The binder covered a patch of helices and adjoining loops, where charged side chains lay among nonpolar ones, on the putative bifunctional riboflavin kinase/FMN adenylyltransferase (ribF) of Geobacillus thermodenitrificans. Every complex was modelled and every binding outcome predicted from those models, with nothing measured.

Target sequence: MKVHEANQGLTLPGSVVAIGAFDGVHQGHQAVLRQAVERSRQLGVESVAYTIDPPPRCRFQGSRMLTTLQEKLDRFAVLGLNHAVVAHFDERYAARRVDAFIRELTALNPREVIVGQDFRFGRNREGDVALLRRHFPVRIVQTVCCADGQRISSTRIRELIERGEWEQSTVLLGWPLSS

Starting antibody Fv: VH: QVQLQQWGAGLLKPSETLSLTCAVYGGSISSYYWSWIRQPPGKGLEWIGYIYYSGSTNYNPSLKSRVTISVDTSKNQFSLKLNSVTAADTAVYYCARDWGEYAFDIWGQGSLVTVSS VL: DIQMTQSPTSLSASVGDRVTITCRASQGISSWLAWYQQKPEKAPKSLIYAASSLQSGVPSRFSGSGSGTDFTLTISSLQPEDFATYYCQQYYDYPWTFGQGTRLEIK

Predicted complex (target, then binder):
């Protein structure tokens, strides 16, 4: 897997791009990322994980990161991604217009863009899936639930870790806990 | 082809409010940024600010206290108001489409605004 | 604010000449620079975006180059219709700013 910074101007002849913070690369994230790998093989193009570091919640809300950047990237590699594009999240990145993000994606020549149900981007979260669909084919991956019917999320995993519920947090995460 | 047509304010007195409207023809105002730029007679260009079609704005700090940019998506139009004008606000005012790496790719015809003494 | 300085302020040249206009930013702007042509009593016309990319419908005799702080607009063989004022503009950081312009006169 090759790793790039978002500002390096990576250009591809075609791709399938999965976008997200992917903090922890939990089983819900793995569903998105595996679909990107599968779709890229079906279409004969390369798979890309476009990820944000640190996650916006960690930057603005002080939430604990589930993984280091390197641990997240290692997990992407295990899942079989061809590329990771890392966007450094800070106040300047959060204030970027929606067209800056569209331009970065356009350079990757996406045959499909894969996002979660509530995906937003750009200044004041003004970018949405409808805007993305004006520029790219977009696939929405539905929320993944565990056996008890509850949503798998980084927030829930962080809460379990804070309560010391290590076994349950590992089940939802699908990886060993990092520290 | 997308075209911009602008109209409004011509001759103003000091302290009045400048008001200009820009209409988008041959395309949609949706999913684009829209800017106002001005040019005093015989001088260079100054960016005033933009609006995103959703209503979000960003203004040049030199004008921020006096400027309001608005959008009406149902009319496919956006507008500029500049309060408390002085002779220094005499300029040709342009509207422009503003998108990504293309900068200002489409401009209106310009509107001369003169502020009398 | 990022200051944009153009040189020369004015220029006279003959049809067929190669003309070069420069633009310097007070800090690095990567490649986020545009060039505009403005004829008397007309709105500016976009020529170059992203430092070196031609806008749709612009003749191939126009070219742009540079990155960082130093940028160049070149007209490879000057035509009579190229009489105009040329402006550079950065769109790297707010407020977006323009150069003071270069007036090109045909001899």
């Amino acid at each position: 897997m090759k790793v790039h910074e978002a500002n390096q101007g990576l250009t591809l002849p075609g791709s399938v791009v999965a976008i997200g913070a992917f903090d922890g690369v939990h089983q819900g994230h793995q569903a998105v990322l595996r679909q990107a790998v599968e779709r890229s093989r079906q279409l004969g193009v390369e798979s890309v994980a476009y990820t944000i570091d640190p996650p916006p919640r960690c930057r603005f809300q002080g939430s604990r990161m589930l993984t280091t950047l390197q641990e997240k990237l290692d997990r992407f590699a295990v899942l079989g991604l061809n590329h990771a594009v890392v966007a450094h999240f800070d106040e300047r990145y959060a204030a970027r217009r929606v067209d800056a993000f569209i331009r970065e994606l356009t350079a990757l020549n996406p045959r499909e863009v894969i996002v979660g149900q509530d995906f937003r981007f750009g200044r004041n979260r003004e970018g949405d899936v409808a805007l993305l669909r004006r520029h790219f084919p977009v696939r929405i991956v539905q929320t993944v639930c565990c056996a008890d019917g509850q949503r798998i999320s980084s927030t829930r995993i962080r809460e379990l870790i804070e309560r010391g519920e290590w076994e349950q947090s590992t089940v939802l995460l699908g990886w060993p806990l990092s520290s | 082809q997308v075209q911009l047509q602008q109209w409004g304010a011509g001759l103003l007195k000091p302290s009045e409010t400048l008001s200009l409207t820009c209409a988008v023809y041959g395309g949609s105002i949706s999913s684009y940024y829209w800017s106002w730029i001005r040019q005093p007679p015989g001088k260079g260009l100054e960016w005033i600010g933009y609006i995103y079609y959703s209503g979000s704005t960003n203004y040049n700090p030199s004008l921020k206290s006096r400027v309001t940019i608005s959008v009406d998506t149902s009319k496919n139009q956006f507008s500029l108001k500049l309060n408390s004008v002085t002779a220094a606000d005499t300029a040709v005012y342009y509207c422009a489409r503003d998108w990504g790496e293309y900068a200002f790719d489409i401009w209106g015809q310009g509107s001369l605004v003169t502020v009398s003494s | 604010d990022i200051q944009m300085t153009q040189s020369p302020t004015s220029l006279s040249a003959s049809v067929g000449d190669r003309v070069t206009i420069t633009c310097r930013a007070s800090q690095g702007i990567s490649s986020w620079l545009a060039w505009y042509q403005q004829k008397p009593e007309k709105a500016p016309k976009s020529l170059i975006y992203a430092a070196s990319s031609l806008q749709s419908g612009v003749p191939s005799r126009f070219s742009g180059s540079g990155s960082g702080t130093d940028f160049t607009l070149t007209i490879s063989s000057l035509q009579p219709e190229d009489f105009a004022t040329y402006y550079c503009q950065q769109y790297y950081d707010y407020p977006w700013t323009f150069g003071q312009g270069t007036r090109l006169e045909i001899k």

HC and LC mark the binder's heavy and light chains, each numbered sequentially. Every design was made from the incumbent, the best design up to that point. The first incumbent was the starting Fv, which could not be placed reliably on the target.

## Design 1: HC 56, LC 34

With asparagine in place of HC Ser56 (CDR-H2) and threonine in place of LC Ala34 (CDR-L1), predicted affinity was probably lower. Neither this design nor the start had a dependable pose, so contacts could not explain the difference. Both mutations were dropped.

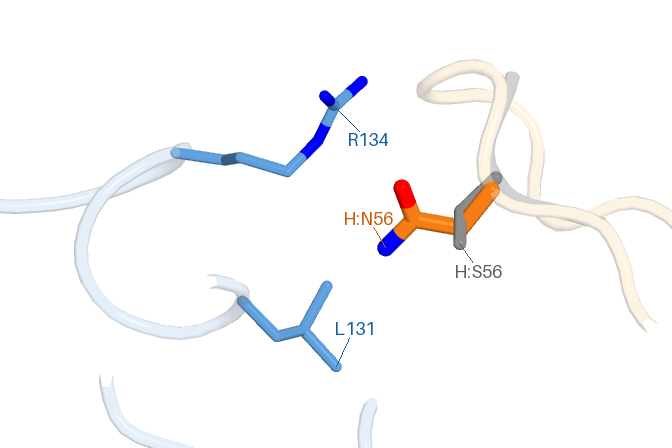
Asparagine (orange) in place of HC Ser56 (gray), with target Leu131 and Arg134 (blue) and the old binder laid onto the new pose. Throughout, dashed lines are the polar contacts of just the one model drawn; the text counts only contacts that most of the models share.

## Design 2: HC 103 and 106, LC 34

This design put proline in place of HC Ala103 and tyrosine in place of HC Ile106, both in CDR-H3, with threonine in place of LC Ala34. Predicted affinity was probably lower. Proline restricts a loop's backbone and tyrosine adds bulk, but the placement remained too uncertain to judge either effect. The start stayed the incumbent.

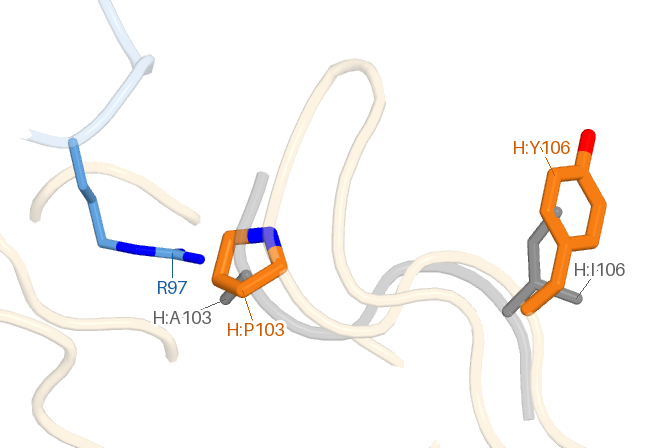
Proline in place of HC Ala103 and tyrosine in place of HC Ile106, with target Arg97 and the old binder overlaid on the new pose.

## Design 3: HC 52, LC 34

Phenylalanine in place of HC Tyr52 (CDR-H2), paired with threonine in place of LC Ala34, probably lowered predicted affinity. The HC mutation kept the ring and removed its hydroxyl, but no trustworthy contacts showed whether that mattered. Neither mutation was kept.

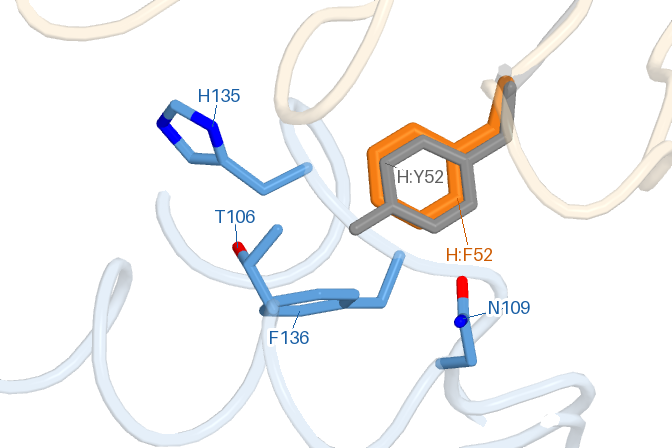
Phenylalanine in place of HC Tyr52, with target Thr106, Asn109, His135 and Phe136 and the old binder overlaid on the new pose.

## Design 4: HC 31

Tyrosine in place of HC Ser31 (CDR-H1) gave much higher predicted affinity. The binder now took a well-defined position, with the new ring against target Ala130, Leu131 and Arg134. Tyrosine can cover nonpolar side chains and an arginine's aliphatic stem far more fully than serine, and this probably anchored the loop on the helix. As the only mutation, it accounted for the gain, and this design became the incumbent.

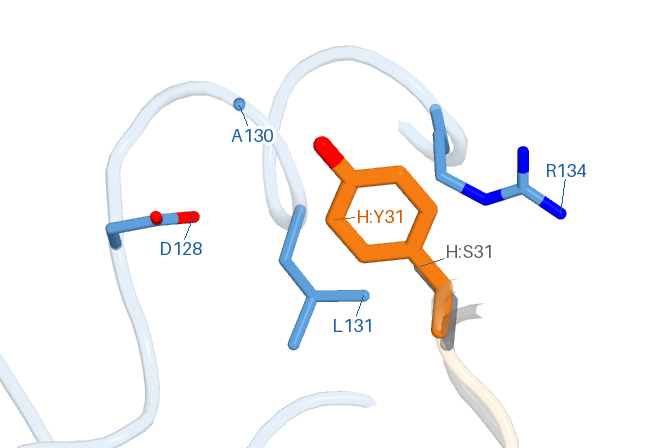
Tyrosine in place of HC Ser31, with target Asp128, Ala130, Leu131 and Arg134.

## Design 5: HC 31, LC 28 and 34

Serine went in place of HC Tyr31, with aspartate in place of LC Gly28 (CDR-L1) and threonine in place of LC Ala34. Predicted affinity was much lower. The ring that had covered target Ala130, Leu131 and Arg134 was gone, and the pose became uncertain again. Neither LC position had made a lasting contact, so losing the tyrosine was the likeliest cause. Design 4 was retained.

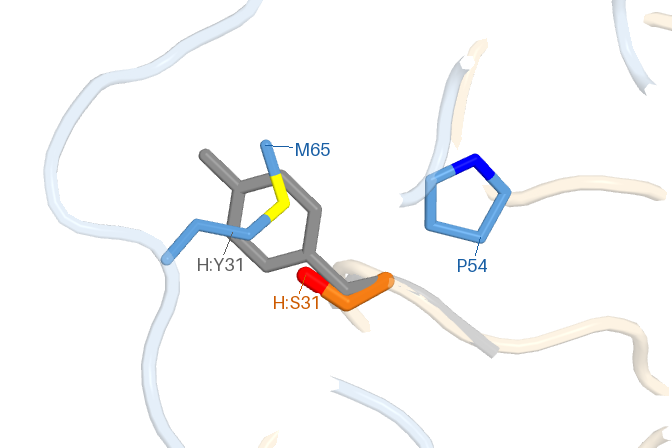
Serine in place of HC Tyr31, with target Pro54 and Met65 and the old binder overlaid on the new pose.

## Design 6: HC 31 and 100, LC 34

Serine in place of both HC Tyr31 and HC Gly100 (CDR-H3), plus threonine in place of LC Ala34, left predicted affinity far lower. In the incumbent, HC Tyr31 had lain against its helix and the HC Gly100 backbone had hydrogen-bonded to target Asp99. The new design had no reliable placement. Removing the tyrosine again seemed the main cost, although the other mutations could have contributed. All were discarded.

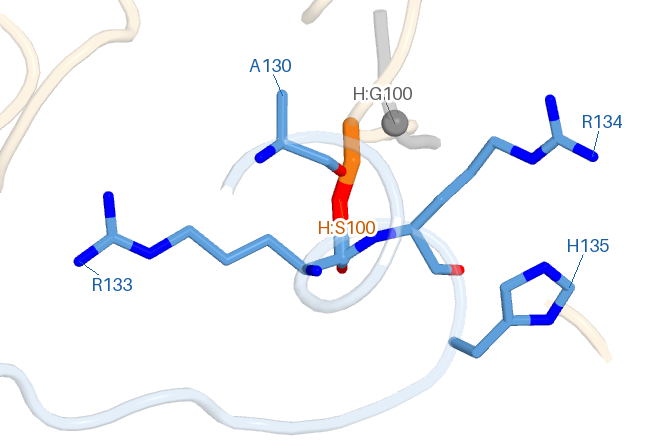
Serine in place of HC Gly100, with target Ala130, Arg133, Arg134 and His135 and the old binder overlaid on the new pose.

## Design 7: HC 53, 58 and 101, LC 34 and 92

The HC took arginine in place of Tyr53 and aspartate in place of Asn58 (both CDR-H2), and leucine in place of Glu101 (CDR-H3). The LC took threonine in place of Ala34 and aspartate in place of Tyr92 (CDR-L3). Predicted affinity was higher, and all five passed into the new incumbent.

Much of the change centred on target Arg103. HC Glu101 had only grazed it, whereas leucine rested against it. LC Tyr92 had brushed target Arg92, whereas aspartate formed a salt bridge with target Arg103. The backbones of HC Gly100 and LC Tyr91 also gained hydrogen bonds to that arginine. Nonpolar cover combined with polar partners plausibly suited its long stem and charged tip, though no mutation was isolated.

HC Arg53 just reached target Asp128, where tyrosine had made no stable contact. HC 58 still skimmed target Arg123, and LC 34 stayed out of contact. Elsewhere, HC Ser54 settled against target Glu126, and HC Tyr52 lost its packing with target Val98.

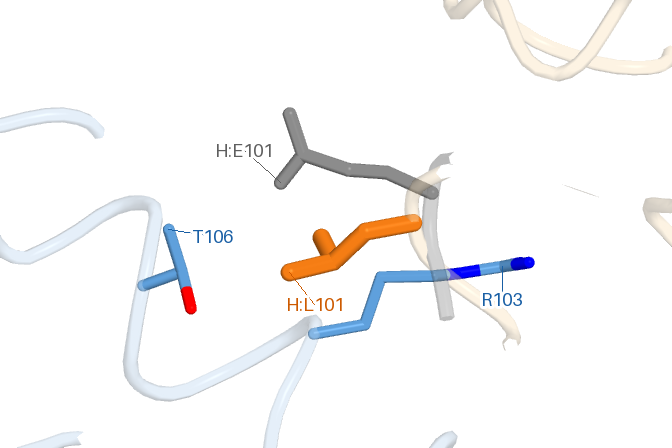
Leucine in place of HC Glu101, with target Arg103 and Thr106 and the old binder overlaid on the new pose.

## Design 8: HC 98, LC 91

Glutamate in place of both HC Asp98 (CDR-H3) and LC Tyr91 (CDR-L3) made predicted affinity much lower. HC 98 kept its salt bridge with target Arg97 and remained near the like-charged target Asp99. LC 91 kept its backbone hydrogen bond to target Arg103, but now brought another carboxylate close to target Asp99.

Repulsion there, perhaps compounded by losing the ring, was a likely cause. LC Tyr94 also lost its contacts with target Arg97, and HC Thr57 its backbone hydrogen bond to target Arg123. New salt bridges from HC Asp58 to target Arg123 and from LC Asp92 to target Arg92 did not compensate. Design 7 remained the incumbent.

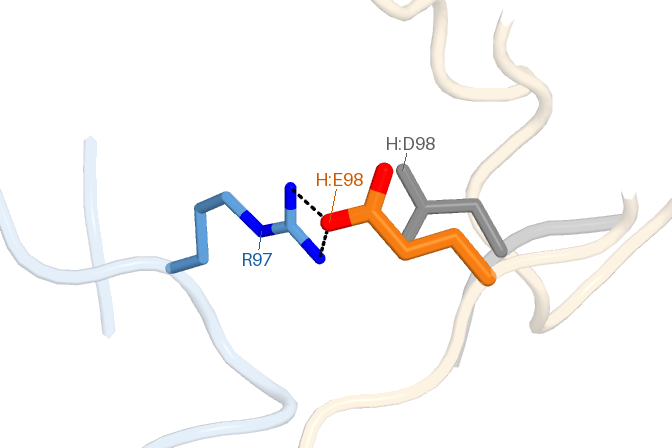
Glutamate in place of HC Asp98, with target Arg97.

## Design 9: HC 27 and 53, LC 89

The mutations were aspartate in place of HC Gly27 (CDR-H1), histidine in place of HC Arg53 and leucine in place of LC Gln89 (CDR-L3). Predicted affinity was about the same. HC 53 gave up only a glancing contact with target Asp128, and the other positions had no persistent contact before or after. The incumbent stood.

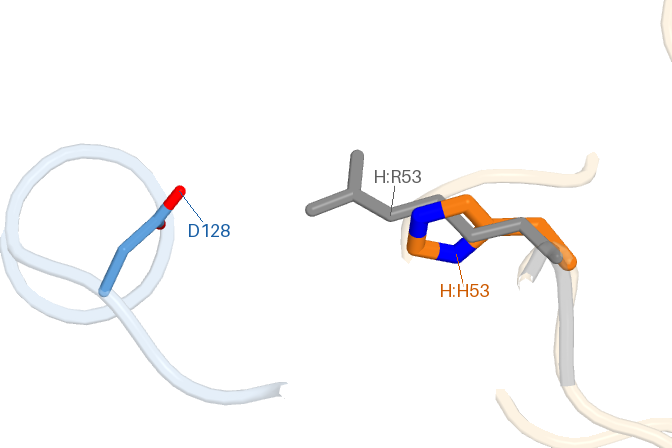
Histidine in place of HC Arg53, with target Asp128.

## Design 10: HC 56

With threonine in place of HC Ser56, predicted affinity was probably lower. The hydrogen bond to target Glu126 survived, and threonine added packing against target Arg123. However, HC Thr57 lost its backbone hydrogen bond to that arginine, and HC Tyr31 came away from target Leu131. The extra methyl group may have nudged the binder out of a better fit. Serine was kept.

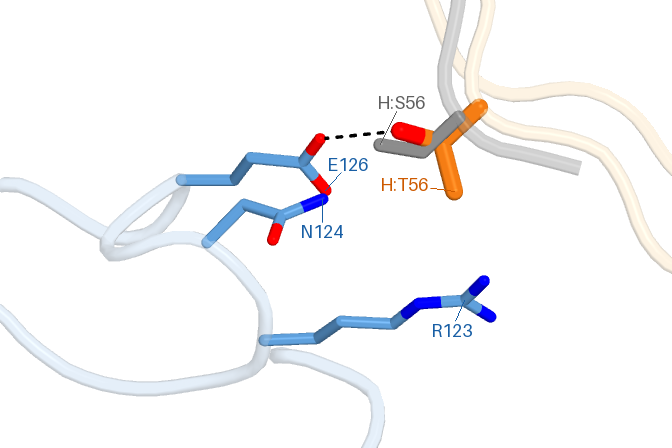
Threonine in place of HC Ser56, with target Arg123, Asn124 and Glu126.

## Design 11: LC 30, 50 and 89

The LC received histidine in place of Ser30 (CDR-L1), lysine in place of Ala50 (CDR-L2) and leucine in place of Gln89. Predicted affinity came out higher. None of the old residues had touched the target consistently, and among the new ones only LC His30 reached it, lightly, at Asn7. HC Tyr31 regained packing against target Ala130. These small changes did not clearly explain the gain, and all three mutations entered the incumbent together.

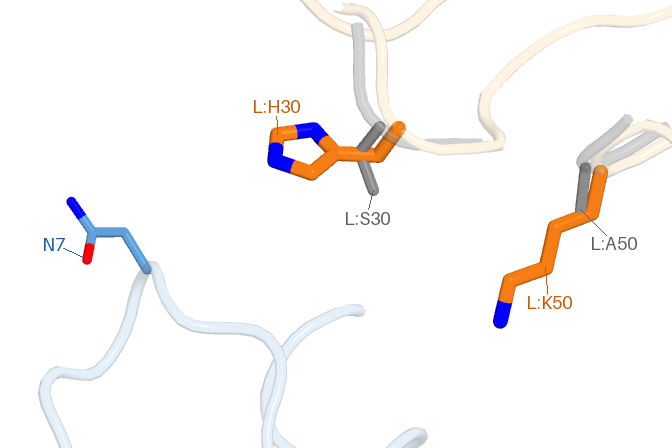
Histidine in place of LC Ser30 and lysine in place of LC Ala50, with target Asn7.

## Design 12: HC 100

Glutamine in place of HC Gly100 lowered predicted affinity. The backbone still hydrogen-bonded to target Asp99 and Arg103, and the new side chain lay against both and against target Ala100. Contacts also appeared from HC Tyr52, Arg53 and Trp99 to target Val98, Glu126 and Ile102, respectively.

Yet HC Tyr31 lost its packing with target Ala130 and Leu131, and HC Arg53 lost the salt bridge it made with target Asp128 in the incumbent. Making room for a side chain may have shifted the binder at the expense of the HC Tyr31 anchor. Glycine stayed.

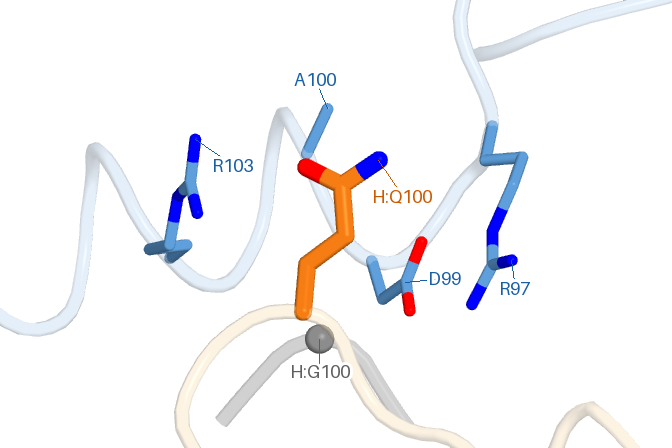
Glutamine in place of HC Gly100, with target Arg97, Asp99, Ala100 and Arg103.

## Design 13: HC 53, LC 28

Histidine in place of HC Arg53 and aspartate in place of LC Gly28 left predicted affinity essentially unchanged. The salt bridge to target Asp128 disappeared, HC Tyr52 gained packing with target Val98, and LC 28 stayed off the interface. The bridge therefore seemed dispensable or readily offset. Neither mutation was adopted.

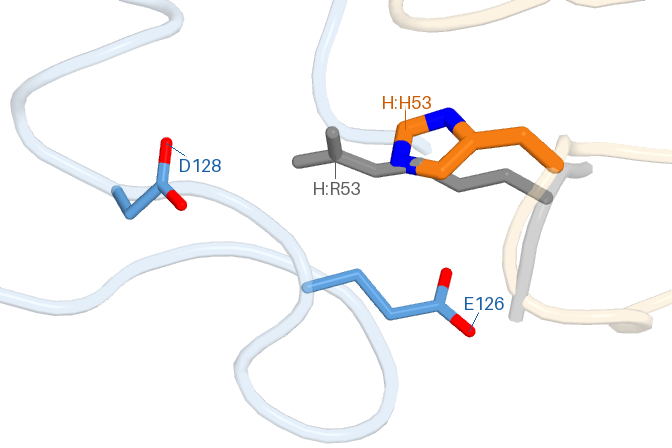
Histidine in place of HC Arg53, with target Glu126 and Asp128.

## Design 14: HC 53 and 58

With histidine in place of HC Arg53 and glutamate in place of HC Asp58, predicted affinity roughly matched the incumbent's. The longer acid formed a salt bridge with target Arg123, where aspartate had held no steady contact. The bridge to target Asp128 was again lost, and HC Tyr52 again met target Val98. The exchange apparently brought no net benefit, and design 11 was retained.

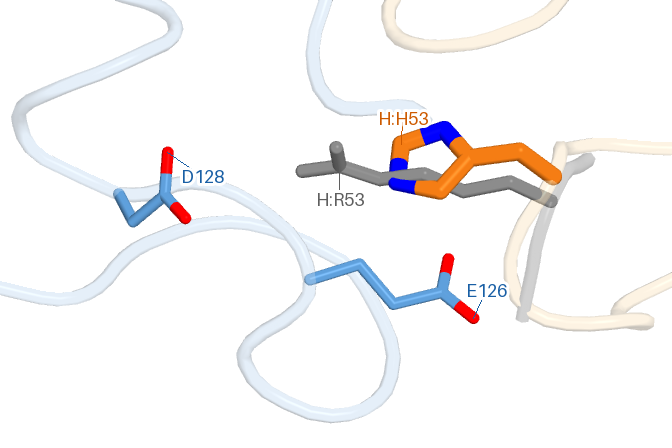
Histidine in place of HC Arg53, shown with target Glu126 and Asp128.

## Design 15: HC 27, 53 and 101

This design combined aspartate in place of HC Gly27, histidine in place of HC Arg53 and phenylalanine in place of HC Leu101. Predicted affinity was far lower. Phenylalanine kept leucine's contacts with target Arg103 and Thr106 and extended to target Ala107. HC Asp27 made a new salt bridge with target Arg134, and packing was gained at target Asn7, Val98 and Ile102.

Against this, HC Tyr31 left target Ala130 and Leu131, HC Ser54 lost packing with target Glu126, and HC 53 lost its salt bridge. The first two mutations had been tolerated in design 9, so suspicion fell on the bulkier phenylalanine. It was not tested alone, however, and HC Asp27 had not engaged the target in that earlier design. None was kept.

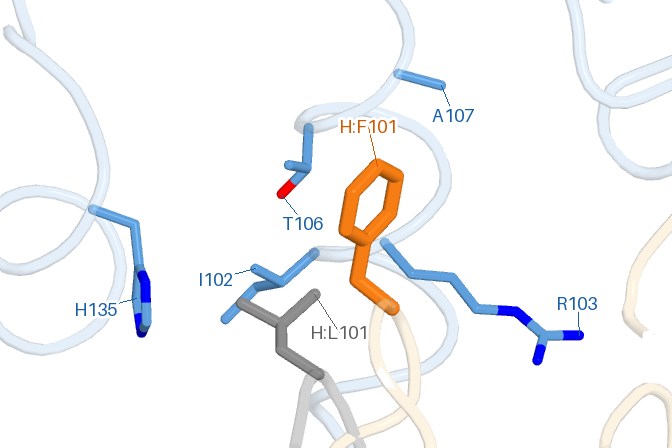
Phenylalanine in place of HC Leu101, with target Ile102, Arg103, Thr106, Ala107 and His135.

## What the predictions favored

Design 11 was the best overall, with a confidently modelled interface and much higher predicted affinity than the start. It carried HC Tyr31, Arg53, Asp58 and Leu101, and LC His30, Thr34, Lys50, Leu89 and Asp92.

Final sequence: VH: QVQLQQWGAGLLKPSETLSLTCAVYGGSISYYYWSWIRQPPGKGLEWIGYIYRSGSTDYNPSLKSRVTISVDTSKNQFSLKLNSVTAADTAVYYCARDWGLYAFDIWGQGSLVTVSS VL: DIQMTQSPTSLSASVGDRVTITCRASQGIHSWLTWYQQKPEKAPKSLIYKASSLQSGVPSRFSGSGSGTDFTLTISSLQPEDFATYYCLQYDDYPWTFGQGTRLEIK

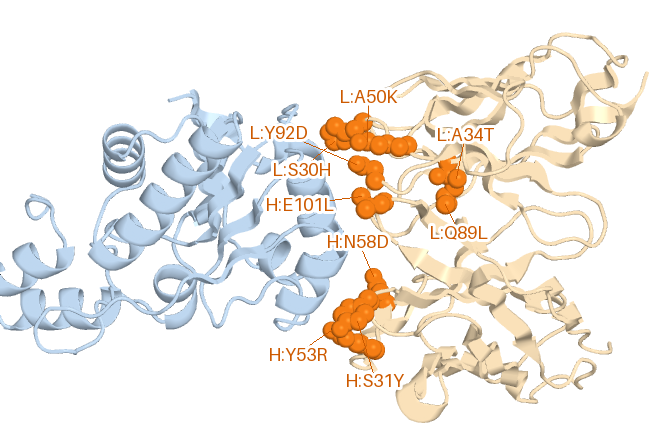
The whole final complex, with the target pale blue, the binder pale orange and side chains that differ from the start as orange spheres.

The predictions most clearly favored tyrosine at HC 31, covering target Ala130, Leu131 and Arg134. Other aromatics, never varied, filled out the interface. HC Trp99 lay against target Val98, Asp99, Leu131 and His135, while HC Tyr33, HC Tyr50 and LC Tyr94 surrounded target Arg97, the salt-bridge partner of HC Asp98.

Around target Arg103, the favored arrangement combined packing from HC Leu101 and LC Trp32 with backbone hydrogen bonds from HC Gly100 and LC Tyr91. Along the target's loop, small hydroxyl side chains at HC 54 and 56 bonded to Glu126, and the HC Thr57 backbone held target Arg123. HC 53 accepted arginine or histidine.

The predictions disfavored glutamine at HC 100, probably threonine at HC 56, and the combinations that put phenylalanine at HC 101 or more negative charge beside target Asp99. Extra packing or salt bridges never raised predicted affinity in a design that drew HC Tyr31 away from target Leu131.